Binder swaps against a Photobacterium flagellar rod protein

A loop proline, set among hydrophobic side chains with its backbone open to hydrogen bonding, was the most distinctive residue of the site. The target was a flagellar basal body rod C-terminal domain-containing protein from an unclassified Photobacterium, and the design was a 73-residue minibinder. All structures and binding effects were computed from modelled interfaces, not measured.

Target sequence: MEKLSAIDLMSLSMQIEKQKMETATYNLSIINQSFGDRLSVQRAQKVDVANLPSIDEVISGVRSKEIQVNSQDDGNVVGRVVSYEGGKPVIQYRSDIKIEAQMIHLNDATRAYEASLRLFNMNKEMSSKILQIGSKR

Starting binder: MSVRAYVIILMIIATIREYKEYGGISREIKKSMLEILEILAELFYENAKGGPKLKRKYRKELKQVKKELKEVN

This is the structural model for those sequences.
């Protein structure tokens, strides 16, 4: 069991939302990339979080597992005919990414990050007091 | 519930627990928590994909957390 403070959770929130901003930016950067082989497609990404603590663990101030923030493949791969070679279609593949959705994800993650950072900064005094109490024991 | 909403709720619970040890939540921290709860409601509950039943559940949970936060001195 590892200690889990409020400021640790605020740092986690900031980490998750920063990863979401980077992921949305990445997805936008690959929107026009096409590939001749379906398995070669650069896939759109989404953020995945594993081992989030339970409410009971947070009430007790502990966590039993390491919390992991990862990226994983997301979305559909689509193909289109770009030419014909000897009467056979030549197909290009890409990730099916919607610009508007990624812009919404980016804006939402930015706002959530800023809210978490604000709360993190305002809780610094409390975390310092907790450490001071621990050092006197 | 989305990961973002869940983590924000966990942050509020943890902050309330820690400030009870120090005799209350400062006005600035309480205000910041209420602003985060409004962002959660704006970003997630109005756009939740689970339909009206899931949206009502999220609103009820959010209302209860807001009530608990306002009652902490």
């Amino acid at each position: 069991m590892e200690k889990l403070s409020a400021i640790d959770l605020m740092s986690l929130s900031m980490q998750i939302e920063k990863q979401k901003m980077e992921t949305a930016t990445y997805n936008l950067s690959i929107i026009n990339q096409s590939f001749g082989d379906r398995l070669s497609v650069q896939r759109a990404q989404k953020v995945d979080v594993a081992n989030l603590p339970s409410i009971d663990e947070v009430i007790s101030g502990v966590r039993s597992k390491e919390i992991q923030v990862n990226s994983q493949d997301d979305g559909n791969v689509v193909g289109r005919v770009v030419s014909y070679e000897g009467g056979k279609p030549v197909i290009q593949y890409r990730s099916d990414i919607k610009i508007e959705a990624q812009m919404i994800h980016l804006n939402d993650a930015t706002r959530a990050y800023e809210a978490s950072l604000r709360l993190f900064n305002m809780n610094k005094e409390m975390s310092s007091k907790i450490l001071q109490i621990g050092s006197k024991r | 519930m989305s990961v973002r909403a869940y983590v924000i709720i966990l942050m509020i619970i943890a902050t309330i627990r820690e400030y009870k040890e120090y005799g209350g939540i400062s006005r600035e921290i309480k205000k910041s928590m209420l602003e985060i709860l409004e962002i959660l409601a704006e970003l997630f509950y109005e756009n939740a994909k689970g339909g009206p039943k899931l949206k009502r559940k999220y609103r009820k949970e959010l209302k209860q957390v807001k009530k608990e936060l306002k009652e902490v001195n």

Each mutant was compared with the parent sequence, the best design up to that point. Residues are the binder's unless marked as the target's.

1. A14->W/I29->W/I36->M changed residues that touched target A6, M122 and A115/L119, respectively. Predicted binding went down sharply. The mutant could not be placed reliably on the target, so contacts offered no explanation, though the bulky tryptophans may have lacked room.

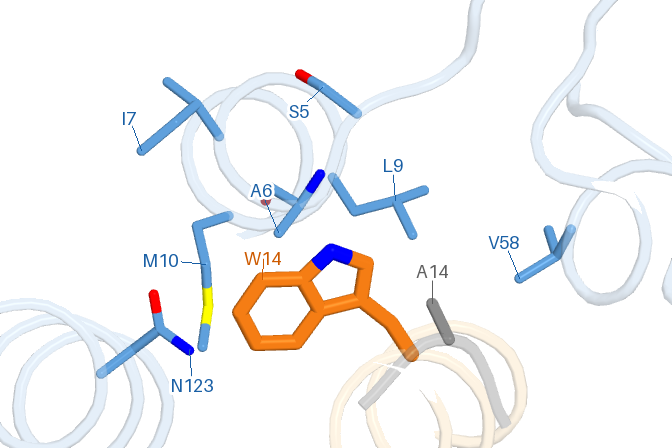
A14->W near target A6, L9 and V58, with the old side chain gray, the new one orange and the target blue. The close-ups each come from a single predicted structure, whose polar contacts are dashed; some don't hold up in repeat predictions, and the text doesn't count them.

2. I39->T/L43->A shrank two residues on helix 2: I39 had no stable contact, and L43 lay against target R111. Predicted recognition of the target was intact. A43 only grazed R111, T39 stayed free, and Y19 gained a hydrogen bond to target N123. The R111 contact appeared dispensable.

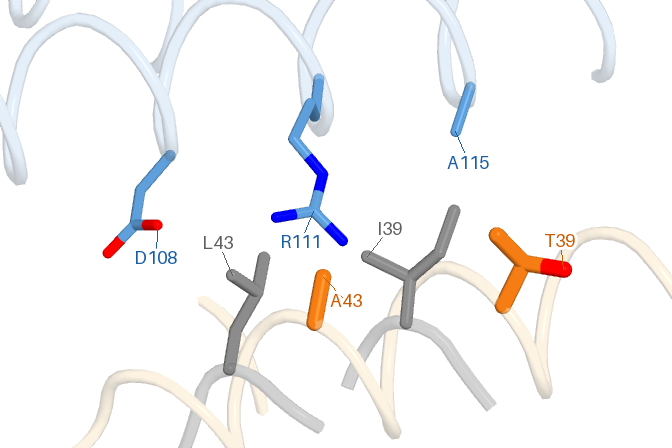
L43->A and I39->T near target D108, R111 and A115.

3. R4->K/L10->Q/Y19->S altered the R4 salt bridge to target E17, the fit of L10 among target L9, P53, I55 and V58, and a tyrosine without a steady partner. Predicted affinity fell relative to the parent sequence. K4 lost the bridge, while Q10 hydrogen-bonded to the P53 backbone but left I55. Either the shorter cation or the polar amide in a hydrophobic patch could have been responsible.

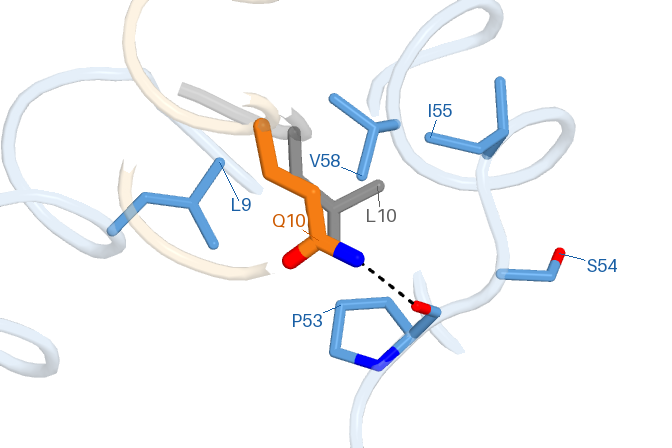
L10->Q among target L9, P53, I55 and V58.

4. Y22->N/M33->Y/L43->M replaced residues that met target I130, L119 (faintly) and R111, respectively. Predicted binding stayed put. N22 kept I130, Y33 settled against L119 and M43 added target A112, so extra contact brought no evident advantage.

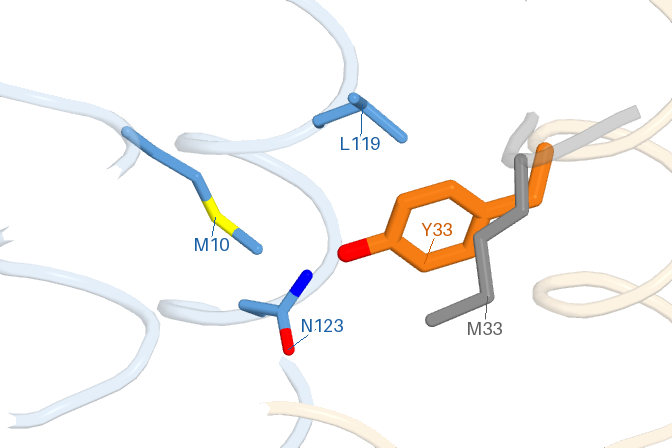
M33->Y near target M10, L119 and N123.

5. L10->F/A14->H put rings where L10 sat among target L9, P53, I55 and V58, and where A14 faced target A6. Modelled recognition was far poorer. No dependable complex emerged. Crowding was plausible, as these positions lie a turn apart on one helix face, but neither swap could be singled out.

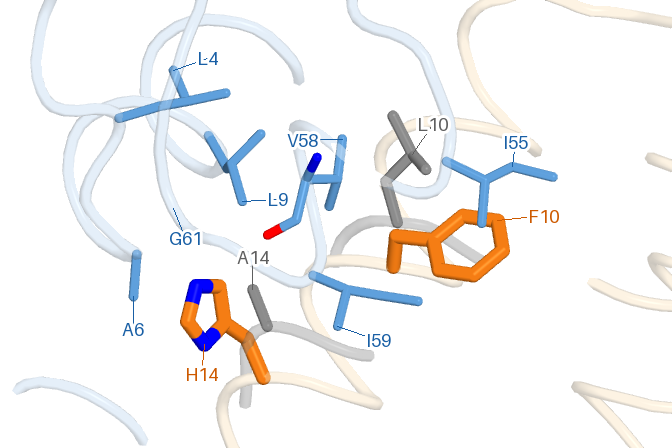
L10->F and A14->H near target A6, L9, I55 and V58.

6. V7->I/I25->K changed a valine resting on target S13 and an isoleucine with no lasting contact. Predicted affinity rose greatly, and this mutant became the parent sequence. The binder shifted: I7 met target L52, K25 brushed target I133, and salt bridges formed from R4 to target D108 and from E28 to target K129. The gain probably reflected this reseating of both helices, with neither swap separately responsible on the evidence available.

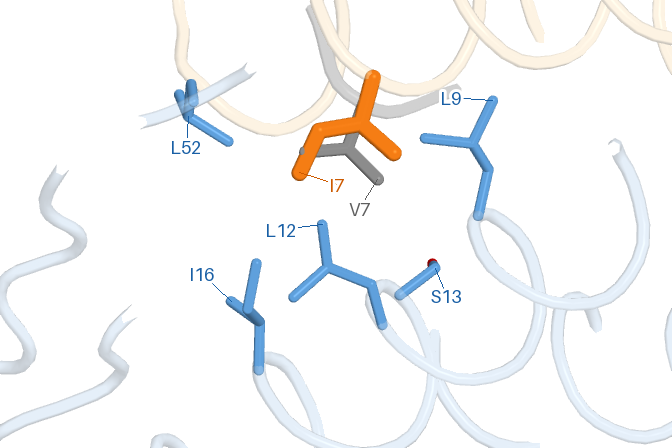
V7->I near target L12, S13 and L52.

7. R4->I/I7->M/M11->G replaced the arginine bridging target E17 and D108, the isoleucine on target L52 and the methionine covering target L9 and M10. Predicted binding went down steeply. I4 kept only target A112, M7 turned toward target L9, L12 and S13, and G11 scarcely reached its partners. Lost charge pairing, lost hydrophobic cover and a flexible glycine within the helix were all plausible costs.

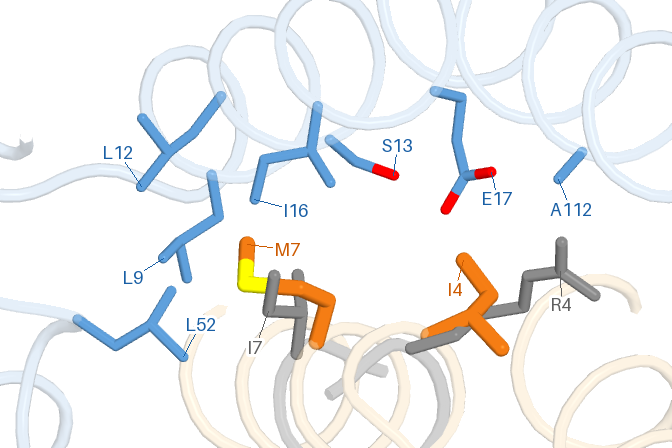
I7->M and R4->I near target L12, E17, L52 and A112.

8. I7->P/A14->M/R17->K involved I7 on target L52, A14 on target A6, and R17, which hydrogen-bonded to the target backbone at L4 and V58. Predicted recognition was poorer. P7 hardly reached L52, M14 spread across target L4, S5, A6, L9 and V58, and K17 traded the hydrogen bonds for contact with target I59. R4 also lost target D108. Proline may have distorted the helix, and lysine lacks arginine's broad hydrogen-bonding head.

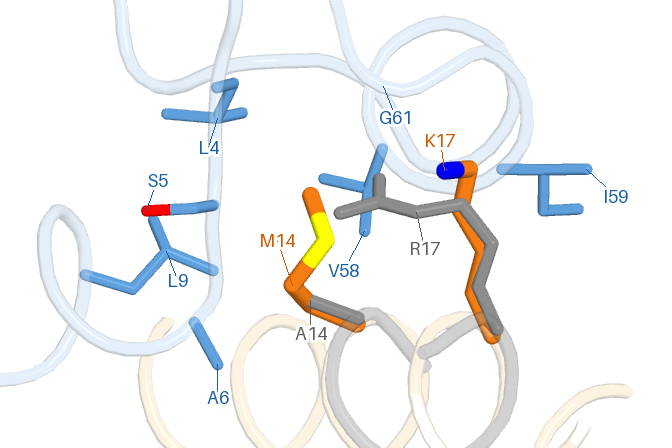
A14->M and R17->K near target L4, A6, V58 and I59.

9. V3->R put a long, charged side chain in place of a valine touching target L52. Computed affinity stayed level with the parent sequence. R3 kept L52 and added target V49, suggesting that its aliphatic stem could stand in for valine.

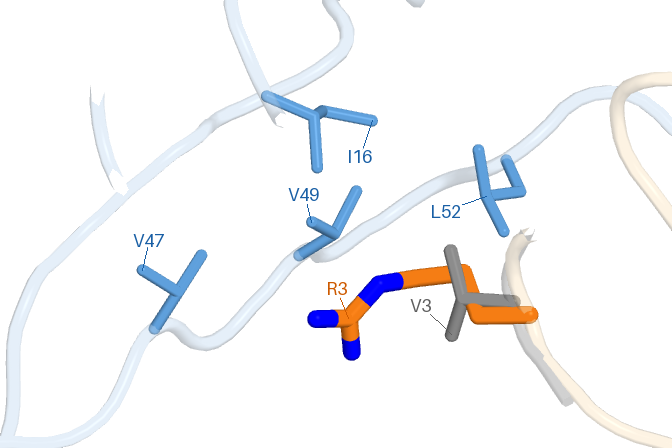
V3->R near target V49 and L52.

10. Y22->N, now alone, removed the ring lying against target I130. Predicted binding held steady. The smaller asparagine still reached I130, so the ring seemed unnecessary.

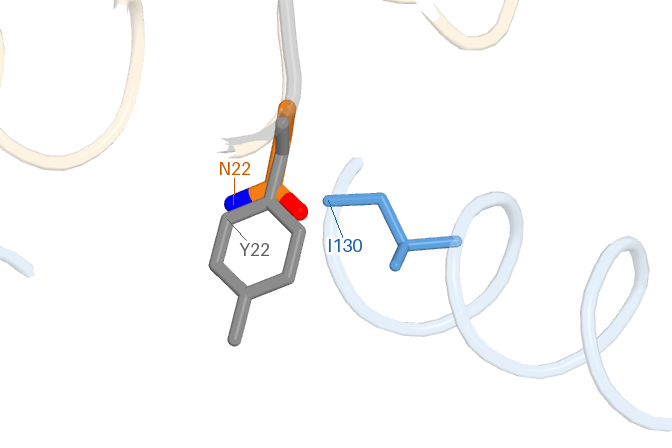
Y22->N beside target I130.

11. I9->R/M33->F/G51->Y changed M33, which touched target M126, and two residues with no stable contact. Predicted recognition was better, and the mutant became the parent sequence. R9 lay against target I55, F33 spanned target M126 and I130, and I7 picked up target L12, while Y51 stayed off the interface. Wider hydrophobic coverage was a likely reason, though no swap was tested alone.

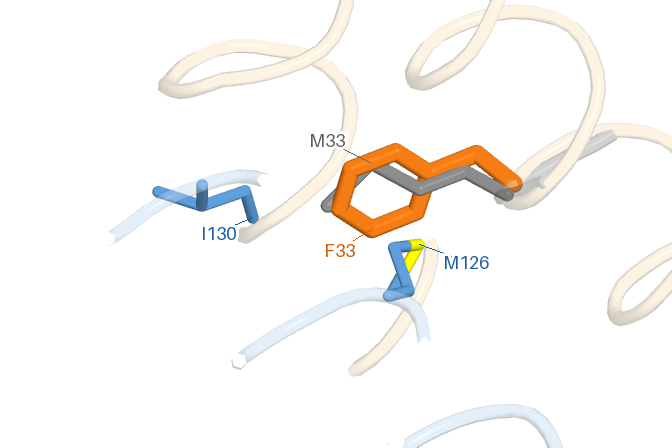
M33->F beside target M126 and I130.

12. I7->L/S32->N/L43->R replaced residues touching target L12/L52, M126 and A115, respectively. Predicted affinity stayed level. All these contacts survived, L7 added target S13, and R9 left target I55. Leucine apparently offered much the same hydrophobic bulk as isoleucine.

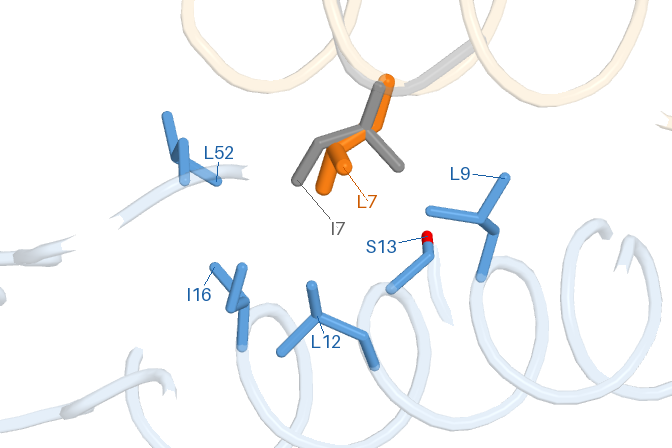
I7->L near target L12, S13 and L52.

13. M11->Y/E28->N changed the methionine over target L9 and M10 and the glutamate paired with target K129. Predicted binding went down. Y11 kept M10 but exchanged L9 for target L119, and neutral N28 lost the salt bridge, although S32 gained a hydrogen bond to K129. The missing charge or the stiffer ring could each have mattered.

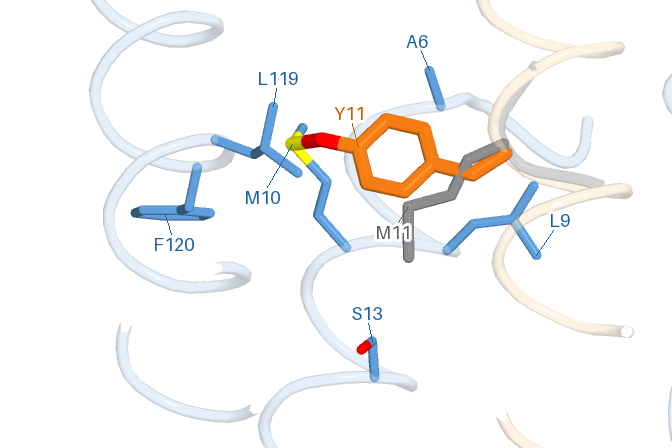
M11->Y near target L9, M10 and L119.

14. I13->M/S32->L/L40->V altered residues against target I55/V58/I59, M126 and L119, respectively. Modelled recognition was intact. M13 lost V58, L32 added target E125 and V40 kept L119, while L10 slipped off I55 and F33 off target I130. These surfaces seemed to tolerate some hydrophobic reshuffling.

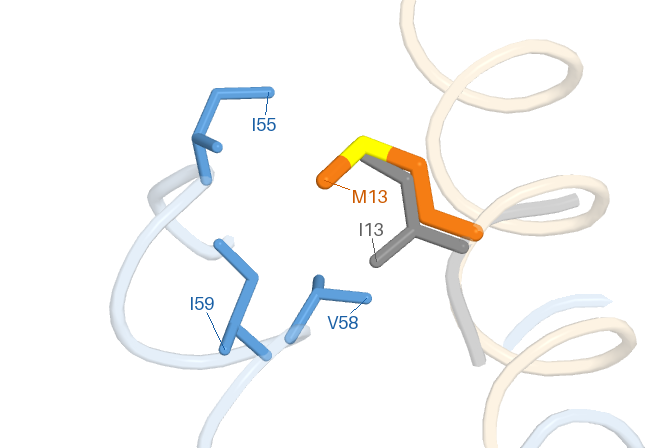
I13->M near target I55, V58 and I59.

15. Y22->N was applied to the current parent sequence, where Y22 still rested on target I130. Predicted affinity stayed level. N22 maintained the contact, again suggesting little need for an aromatic side chain.

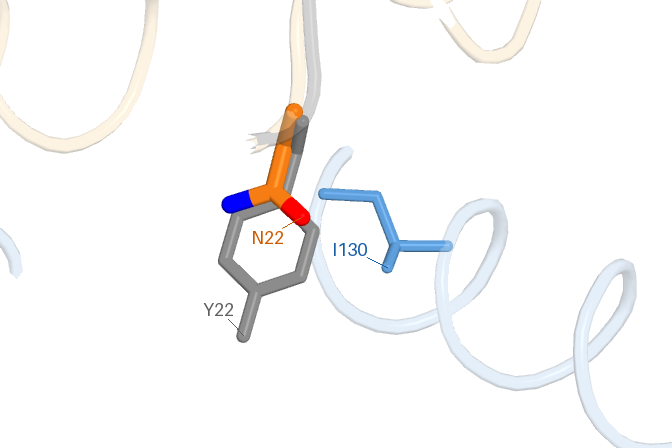
Y22->N next to target I130.

16. A41->Y enlarged a helix 2 residue that had no steady contact with the target. Predicted binding went up, and this mutant became the parent sequence. Y41 made no steady contact either, so the interface did not explain the gain. An effect on the binder's own fold was one possibility.

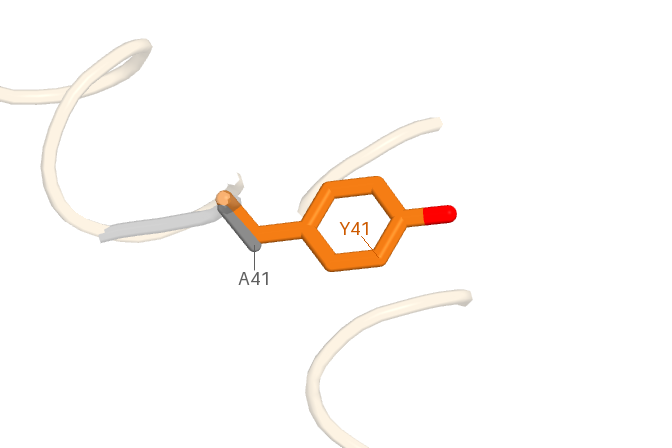
A41->Y, with no target residue close enough to be drawn.

17. M11->K introduced a charge where methionine covered target L9 and M10. Predicted recognition was intact. K11 kept both and hydrogen-bonded to target S13, while L40 gained target M10. Lysine's flexible stem probably mimicked methionine, with its amine finding a polar partner.

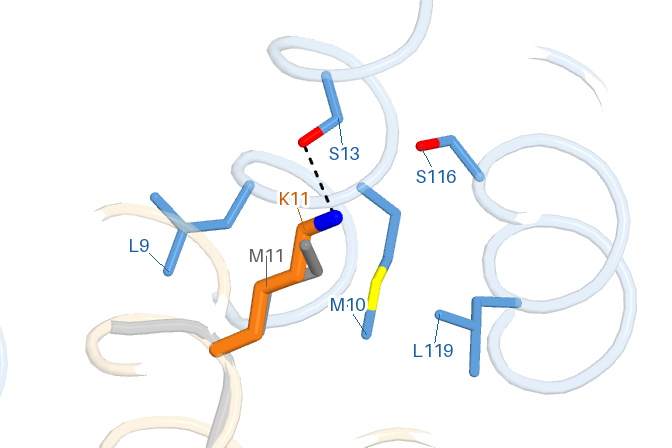
M11->K near target L9, M10 and S13.

18. L10->Y/I29->F/I36->W enlarged L10 in the patch around target P53, I29 against target K129/I130/I133, and I36 against target M122/N123/M126. Predicted affinity fell sharply. Y10 kept its partners and bonded to the P53 backbone, but Y6 lost its own bond there and its contact with target L52. F29 left K129 and I133, W36 reached as far as target A6 and M10, and F33 lost M126. The rings seemed to win contacts by displacing their neighbours.

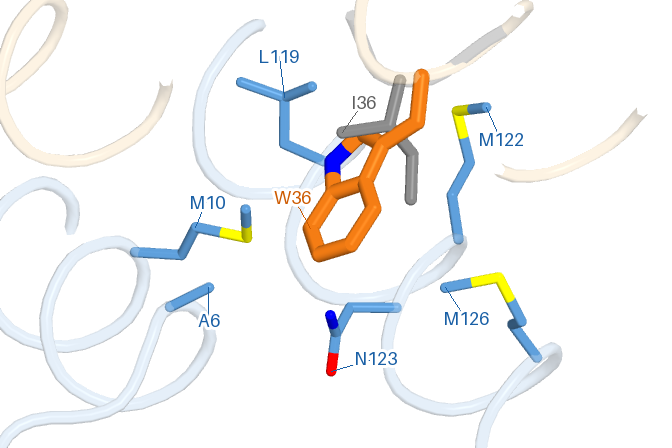
I36->W near target A6, M10, M122 and M126.

The best design overall was mutant 16, carrying V7->I/I9->R/I25->K/M33->F/A41->Y/G51->Y. It was predicted to bind far better than the start, with a confidently modelled interface.

Final binder: MSVRAYIIRLMIIATIREYKEYGGKSREIKKSFLEILEILYELFYENAKGYPKLKRKYRKELKQVKKELKEVN

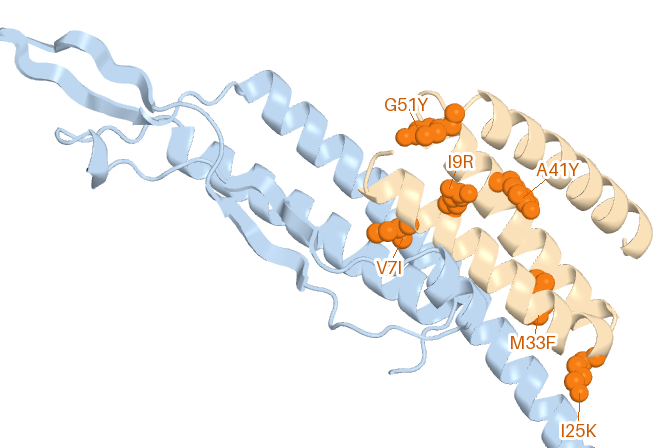
The whole final complex, with the target pale blue, the binder pale orange and the changed side chains as orange spheres.

On helix 1, the predictions favored aliphatic side chains at 7, 10 and 13 over the target's hydrophobic patch of L9, L12, L52, I55, V58 and I59, with Y6 bonded to the target P53 backbone. They also favored a small residue at 14 and a long, flexible one at 11. On helix 2, I29, F33 and I36 covered the target from M122 to I133, and tyrosine at 41 helped for unexplained reasons. The preferred polar anchors were R4 with target E17 and D108, R17 with the target V58 backbone, and E28 with target K129. Positions 3, 22, 32 and 43 accepted substitutions.

The predictions argued against removing those anchors, putting proline or glycine in helix 1, replacing L10, or adding bulk at 14, 29 and 36. Those warnings all came from combined swaps, so the cost of each alone remained uncertain.